# Substitutions in a minibinder against a bacterial Hpt domain

The target is a bacterial Hpt domain-containing protein, from a family known for relaying phosphoryl groups between signalling proteins. The site is a mostly helical surface that combines acidic side chains, exposed hydrophobic residues and small polar ones. The binder is an 85-residue minibinder that meets it mainly through helices 1 and 3.

Target sequence: MDLKELGENLGLELDEFVEIVKLFVSTADSDIEKIKNAIWKKDAESASEAAHSLKGSAGNLGFMEMSDIALNAEKNASDNNLTGFEDVTKILTEKLNEVKSLLQKL

Starting binder: DEEEEERREEVARYERILFKLVRARMKRVEERAGDSDDEEDRLFAAAAGGGIEAVLEAYEAFRDPDSVDPKELLKMLIIMVLQLL

Predicted structure:
């Protein structure tokens, strides 16, 4: 994963892209927490909405593994199916931690 | 005075980021709509264009830095653009 290349795809210098990745990290943390809460409450609508937001923001930045996972979660939640969502949030957290680690190296 | 200059530079930086991101999203929307026979792609592009237009309207409405926190406004608009499509 090359943050400079991802930024160039958006017409952003590396320092500019890093700023929006920092904003993404905080909103992605919030979206994952919303999914966790939705599992607890058995609230598939809330899970779908948070997954949709995460899918969009991750995809627009080029974090396609996270975006694909969030898309599948969105579809499953919209079918009122939260099976396996604890594992989904675990994987999403791991992917987000990889992004956070890239920011730390800068 | 030095603090004010740093604040102005920071706001200008976020504004530049916002408009670069908006431009990138509009270009992607045009590419998806312009070459597609797929009606779903055209409907998707129209919805995305509407979302970008809403972001630009919000920017114009809150552009006065003296009456709003311009840095926080710009961060919010960037997040909105990131979540489009």
């Amino acid at each position: 994963m090359d943050l400079k290349e991802l930024g160039e795809n958006l017409g952003l210098e590396l320092d500019e892209f890093v700023e929006i990745v920092k904003l993404f990290v905080s909103t992605a943390d919030s979206d994952i927490e919303k999914i966790k809460n939705a599992i607890w409450k058995k609230d598939a609508e809330s899970a779908s909405e948070a997954a949709h937001s995460l899918k969009g923001s991750a995809g627009n930045l080029g974090f396609m593994e996270m975006s694909d996972i969030a898309l599948n979660a969105e579809k499953n939640a919209s079918d009122n199916n939260l099976t396996g969502f604890e594992d989904v949030t675990k994987i999403l957290t791991e992917k987000l931690n990889e992004v956070k680690s890239l920011l730390q190296k800068l | 005075d030095e603090e004010e200059e740093e604040r102005r530079e920071e706001v200008a930086r976020y504004e530049r980021i916002l408009f670069k991101l908006v431009r990138a999203r509009m270009k992607r929307v045009e590419e998806r709509a312009g070459d597609s026979d797929d009606e779903e792609d055209r409907l998707f592009a129209a919805a995305a264009g509407g979302g970008i237009e809403a972001v630009l309207e919000a920017y114009e409405a809150f552009r006065d830095p003296d009456s709003v926190d311009p840095k926080e406004l710009l961060k919010m608009l960037i997040i909105m653009v990131l979540q489009l499509l």

Nothing was measured: all structures and effects on binding are model predictions. Each design adds substitutions to the incumbent, the best design at that point, and is compared with it.

## Design 1: Y14R

According to the structural model, Y14R greatly decreases binding to the target. In the starting binder, Y14 on helix 1 hydrogen-bonds to target E19. Arginine could in principle pair with that glutamate, but the variant cannot be placed reliably on the target. The tyrosine's shape may matter more than a complementary charge.

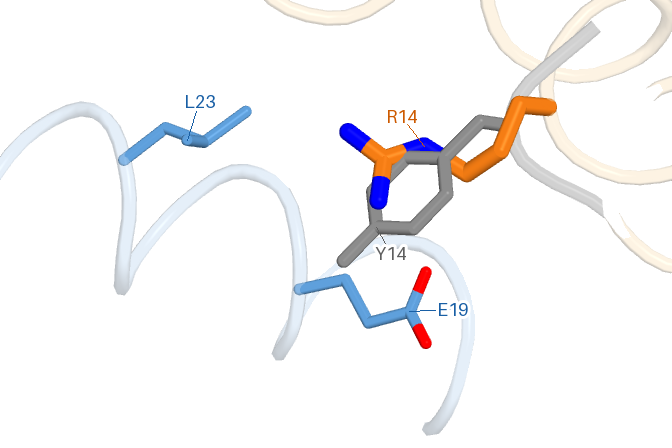
Y14R near target E19 and L23, with the old side chain gray, the new one orange and target residues blue. Only one of the repeated predictions is pictured each time, with dashes for its possible hydrogen bonds; the text counts only contacts that most of the models share.

## Design 2: K75N

K75N leaves predicted binding essentially unchanged. Binder K75, on helix 3, rests against target L23, and the shorter asparagine loses that contact. Binder L74 now meets L23, and other contacts shift, with I79 leaving target T27. Neighbouring residues appear able to compensate, and the starting binder remains the incumbent.

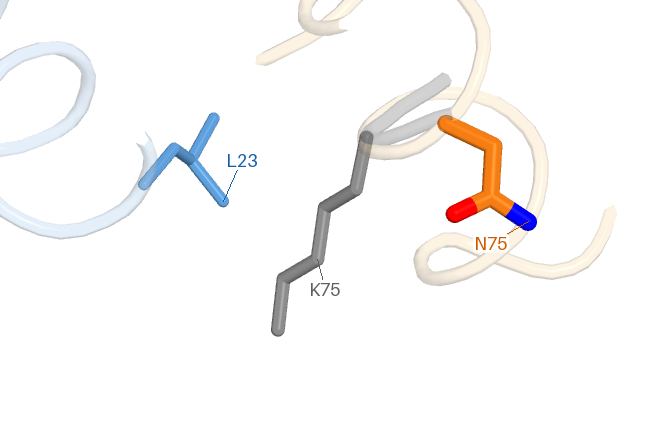
K75N beside target L23.

## Design 3: R13F+R25L

The prediction for R13F+R25L is that binding goes up. Binder R13 forms salt bridges with target D15 and E19 and a hydrogen bond to the D15 backbone. Phenylalanine gives these up and lies against target D15, E16 and E19. Further along helix 1, L25 keeps the contact that R25 makes with target N60, without the hydrogen bond. Binder I17 also takes over from I78 against target I20.

Covering these side chains may be worth more than exposed polar bonds, which compete with water, although neither substitution can be credited alone. This design becomes the incumbent.

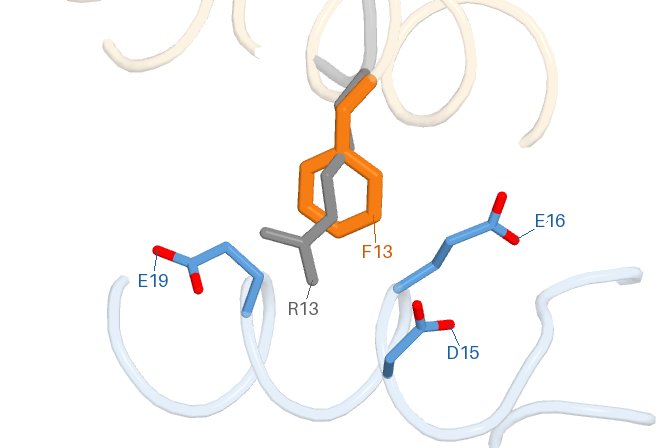
R13F against target D15, E16 and E19.

## Design 4: F13R+R28H

As far as predicted binding goes, F13R+R28H is detrimental. The restored arginine at binder position 13 bonds to target D15 again but lacks the ring's contacts with E16 and E19. On the same helix, binder R28 hydrogen-bonds to target N60, including its backbone, whereas histidine makes no lasting contact. Either loss could account for the decline.

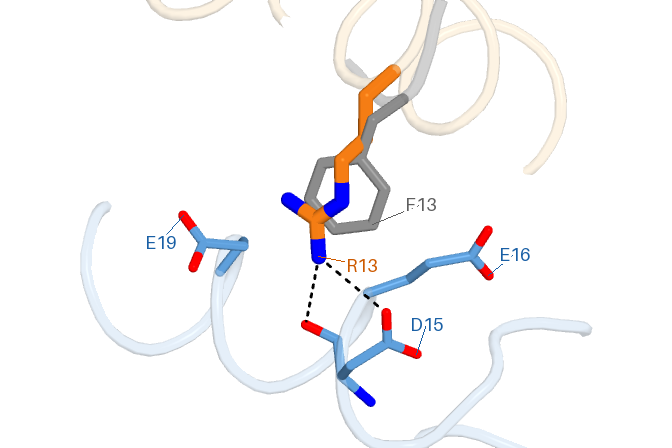
F13R near target D15, E16 and E19.

## Design 5: R28L+L85T

In the structural model, R28L+L85T leaves binding about where it was. Leucine at binder position 28 loses the hydrogen bonds to target N60. At the binder's C terminus, threonine only grazes target H52, K55, G56 and N60, as L85 does. The R28 bonds therefore seem dispensable, which points tentatively to F13R as the cost in design 4. Neither substitution is kept.

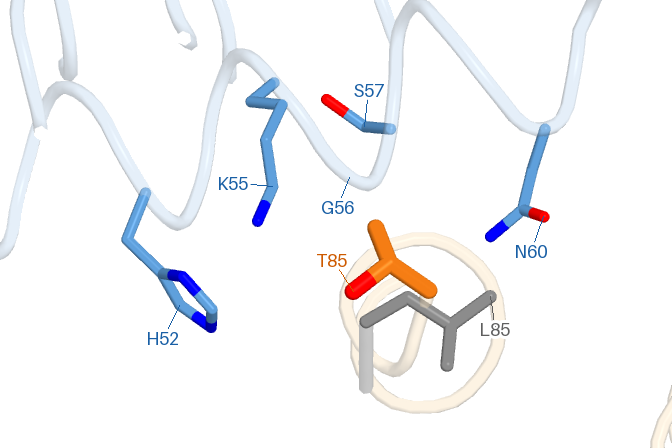
L85T near target H52, K55, G56, S57 and N60.

## Design 6: L82E

L82E sharply weakens predicted binding. Binder L82, at the end of helix 3, nestles against target I20 and L61 while its backbone hydrogen-bonds to target S57 and N60. Glutamate loses all of this and sits instead by target G56, with a backbone hydrogen bond to H52. Binder I78 also leaves target L23. Burying a charge among hydrophobic residues is costly, which probably explains the altered pose.

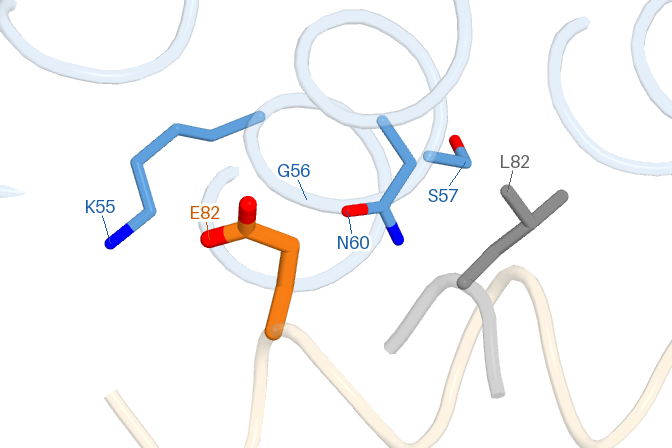
L82E near target K55, G56, S57 and N60, with the old binder overlaid on the new pose.

## Design 7: R16P

For R16P, the computed call is that binding is down. The salt bridge from binder R16 to target E16 disappears, and binder F13 loses touch with target D15, although I78 gains target I20. Proline also lacks the backbone NH that a helix needs, so distortion of helix 1 may add to the lost charge pairing.

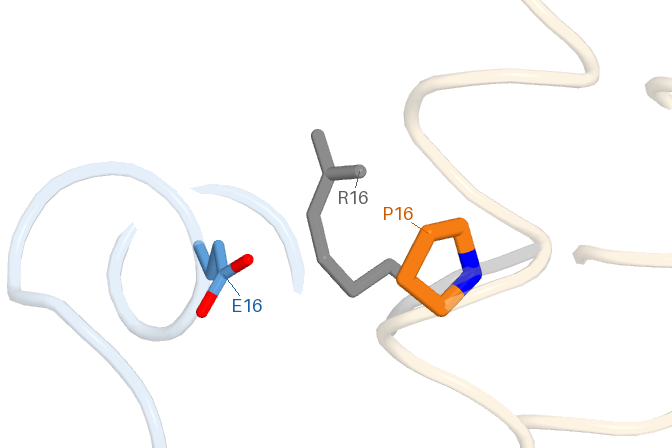
R16P opposite target E16.

## Design 8: I17V

For predicted binding, I17V is neutral. Binder I17, on helix 1, lies against target E16 and I20, and valine keeps both contacts. A branched hydrophobic side chain one carbon smaller seems sufficient here, but it offers no advantage and I17 stays.

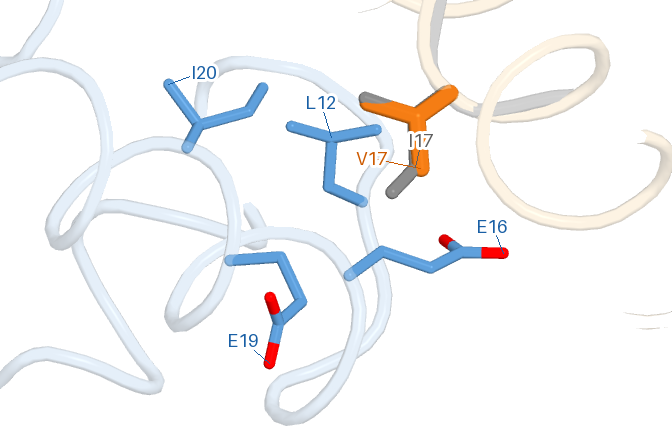
I17V among target L12, E16, E19 and I20.

## Design 9: I79M+L82R

The structural model indicates that I79M+L82R greatly decreases binding. Binder I79, on helix 3, touches target L23 and T27, and methionine holds neither contact. Arginine at position 82 abandons target I20 and L61 and the backbone bonds to S57 and N60, reaching instead to T27 and forming a salt bridge with D31. That bridge appears a poor exchange for the lost packing, though the two substitutions are not separated.

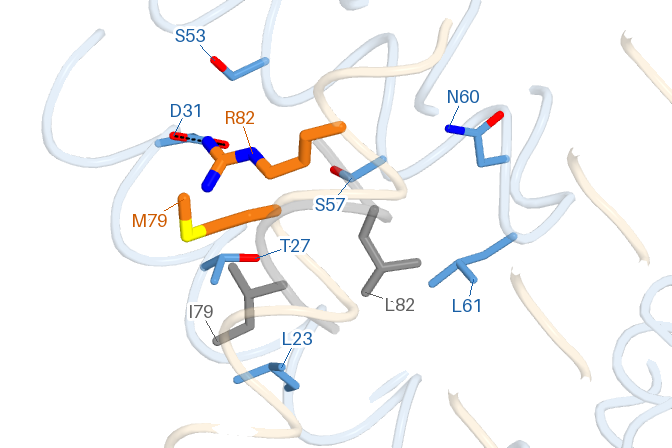
I79M+L82R near target L23, T27, D31, S57, N60 and L61.

## Design 10: I17H+R28K

I17H+R28K is predicted to weaken binding severely. The model finds no dependable arrangement of the complex, so new contacts cannot be assigned. Histidine puts a polar ring where binder I17 meets target E16 and I20, while lysine replaces the arginine bonded to target N60. Because design 5 tolerates the loss of R28, I17H is the likelier cause.

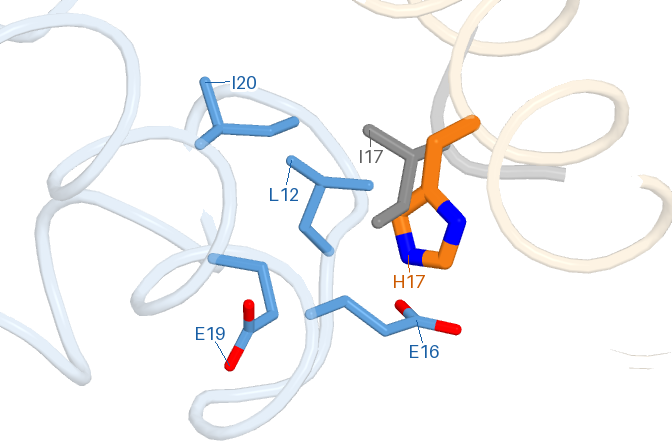
I17H near target L12, E16, E19 and I20.

## Design 11: R28F+L82Q

With R28F+L82Q, the forecast is that binding falls steeply. Again the binder's placement is uncertain. Phenylalanine cannot supply the side-chain hydrogen bonds that binder R28 offers target N60, and glutamine brings an amide to where binder L82 meets target I20 and L61. If L82Q is responsible, even an uncharged polar residue is unsuitable there, but the bulky ring at position 28 may contribute.

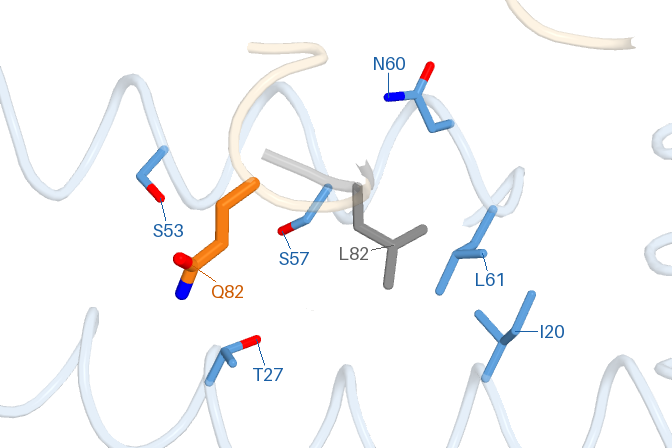
L82Q near target I20, S57, N60 and L61, with the variant superimposed on the incumbent's pose.

## Design 12: A24S+L82K

In terms of modelled binding, A24S+L82K is highly detrimental. Serine keeps the contact of binder A24, on helix 1, with target L10 and adds a hydrogen bond to its backbone. Lysine at position 82 gives up the leucine's contacts and backbone bonds for a salt bridge with target D31 and a hydrogen bond to target S53. The resemblance to design 9 suggests that position 82 drives the loss.

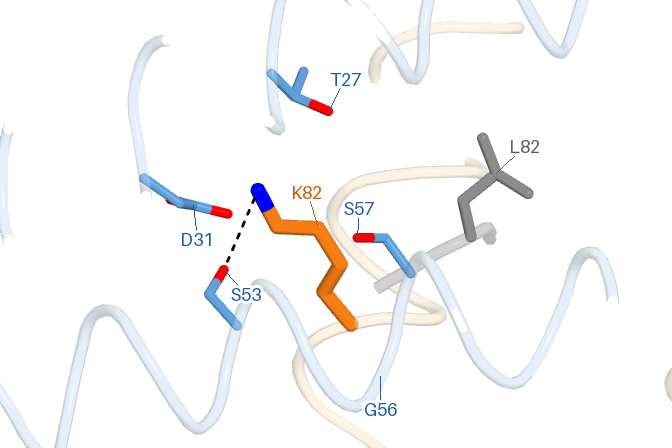
L82K near target T27, D31, S53, G56 and S57, with the old binder overlaid on the new pose.

## Design 13: L85N

According to the model, L85N increases binding to the target. The binder's terminal leucine only brushes the surface around target H52, K55, G56 and N60. Asparagine settles against H52, K55 and G56 and hydrogen-bonds to H52, including its backbone, and to K55. An amide can both donate and accept hydrogen bonds, which plausibly suits this polar patch. The threonine in design 5 is also polar but may lack the reach or geometry. L85N joins R13F+R25L in the new incumbent.

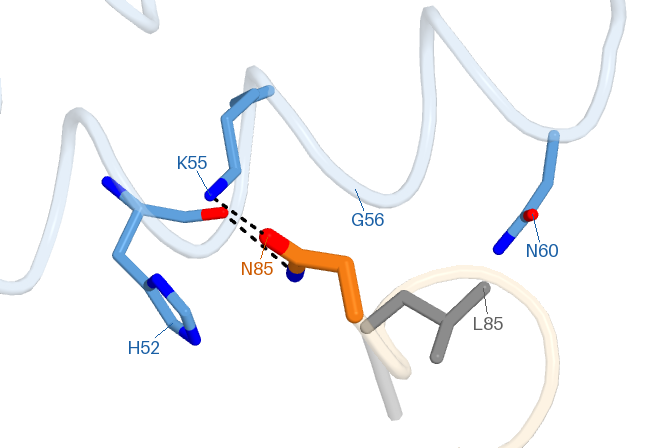
L85N beside target H52, K55, G56 and N60.

## Design 14: E10R+G49A

E10R+G49A leaves expected binding much the same. Binder position 10, on helix 1, and position 49, on helix 2, make no persistent contact with the target before or after. The charge reversal and the added methyl group apparently lie outside the interface, and neither is carried forward.

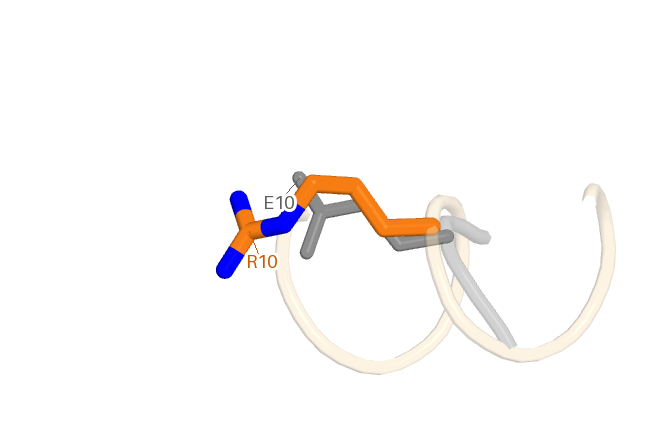
E10R, with no target residue close enough to be shown.

## Design 15: A48K

The computed verdict on A48K is that binding is flat. Binder A48, on helix 2, does not engage the target, whereas the longer lysine reaches target N60 and hydrogen-bonds to it. The bond may only repay the cost of ordering and desolvating a flexible side chain. The incumbent is unchanged.

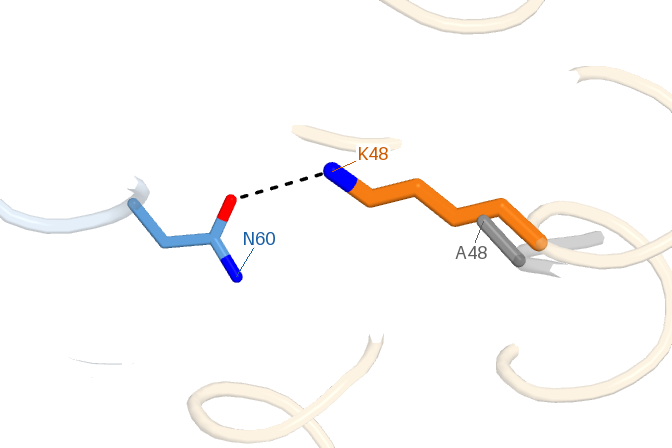
A48K near target N60.

## Design 16: K20M+L25E

Where predicted binding is concerned, K20M+L25E is very damaging. Binder K20 lies along target L12 and E16 and forms a salt bridge with E16. Methionine touches target G11 and L12 but loses E16, and glutamate at position 25 retains only a glancing contact with target N60. Binder L21 moves from target L10 to I20, A24 also leaves L10, and R28 loses its bond to the N60 backbone. Helix 1 seems to slip, and either substitution could be the cause.

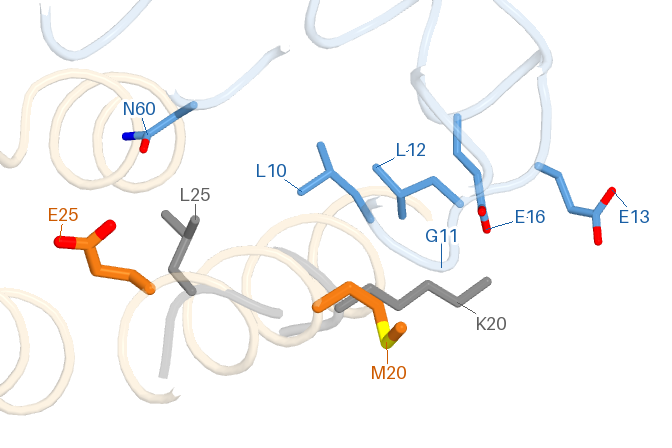
K20M+L25E near target L10, G11, L12, E13, E16 and N60.

## Design 17: K20F

The structural model has K20F greatly decreasing binding. The variant has no well-defined position on the target, so only the lysine's contacts are known. Phenylalanine cannot form its salt bridge with target E16, and a rigid ring may fit poorly beside target L12. Together with design 16, this suggests that hydrophobicity alone does not replace binder K20.

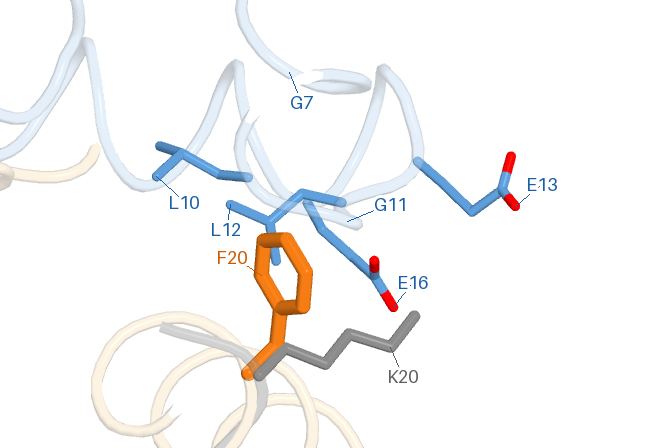
K20F near target L10, G11, L12, E13 and E16, with the variant superimposed on the incumbent's pose.

## Design 18: K75R+L82I

K75R+L82I leaves predicted binding practically unchanged. Arginine at binder position 75 rests on target L23 as lysine does. Isoleucine at position 82 preserves the contacts with target I20, S57 and L61 and the backbone bonds to S57 and N60. It adds target F24, while binder L21 gains target I20. An aliphatic residue of the same size appears to fill the same role, and the pair is not kept.

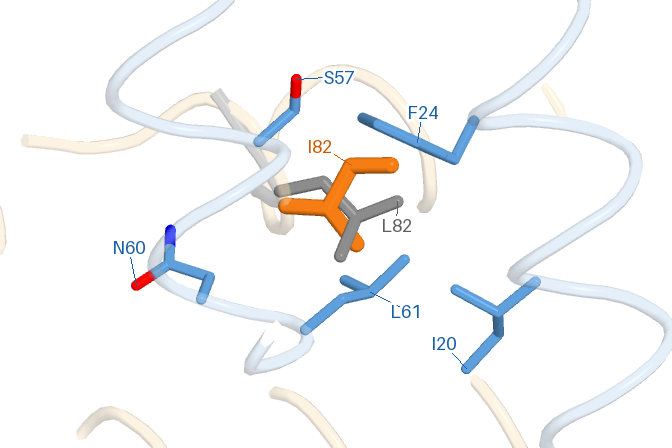
L82I among target I20, F24, S57, N60 and L61.

## The final design

The best design overall is design 13, which carries R13F+R25L+L85N. It is predicted to bind far better than the starting binder, and its interface is modelled with confidence.

Final binder: DEEEEERREEVAFYERILFKLVRALMKRVEERAGDSDDEEDRLFAAAAGGGIEAVLEAYEAFRDPDSVDPKELLKMLIIMVLQLN

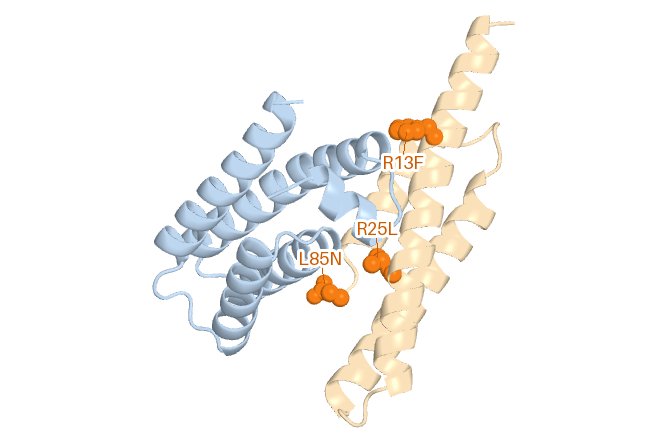
The final complex, with the target pale blue, the binder pale orange and the side chains that differ from the start as orange spheres.

## What the predictions favor against this target

On helix 3, the predictions favor leucine or isoleucine at binder position 82, set against target I20 and L61 with backbone bonds to S57 and N60. Every design with a charged or polar residue there fares far worse, although only glutamate is tested alone. Binder I78 and I79 extend the hydrophobic contact over target L23 and T27, while position 75 is permissive. At the C terminus, asparagine is favored for hydrogen bonding to target H52 and K55.

On helix 1, the predictions favor tyrosine at position 14 for target E19, isoleucine or valine at 17 for target I20, and lysine at 20 for target L12 and E16. Binder R16 also pairs with E16, and L21 and A24 cover target L10. F13 and L25 are favored as a pair over the original arginines.

The changes to avoid are proline at binder position 16, arginine at 14, phenylalanine at 20 and polar residues at 82, and probably histidine at 17. Side-chain hydrogen bonds to target N60 from positions 28 or 48 appear to add little, and new salt bridges to target D31 do not rescue designs that lose the hydrophobic contact at position 82.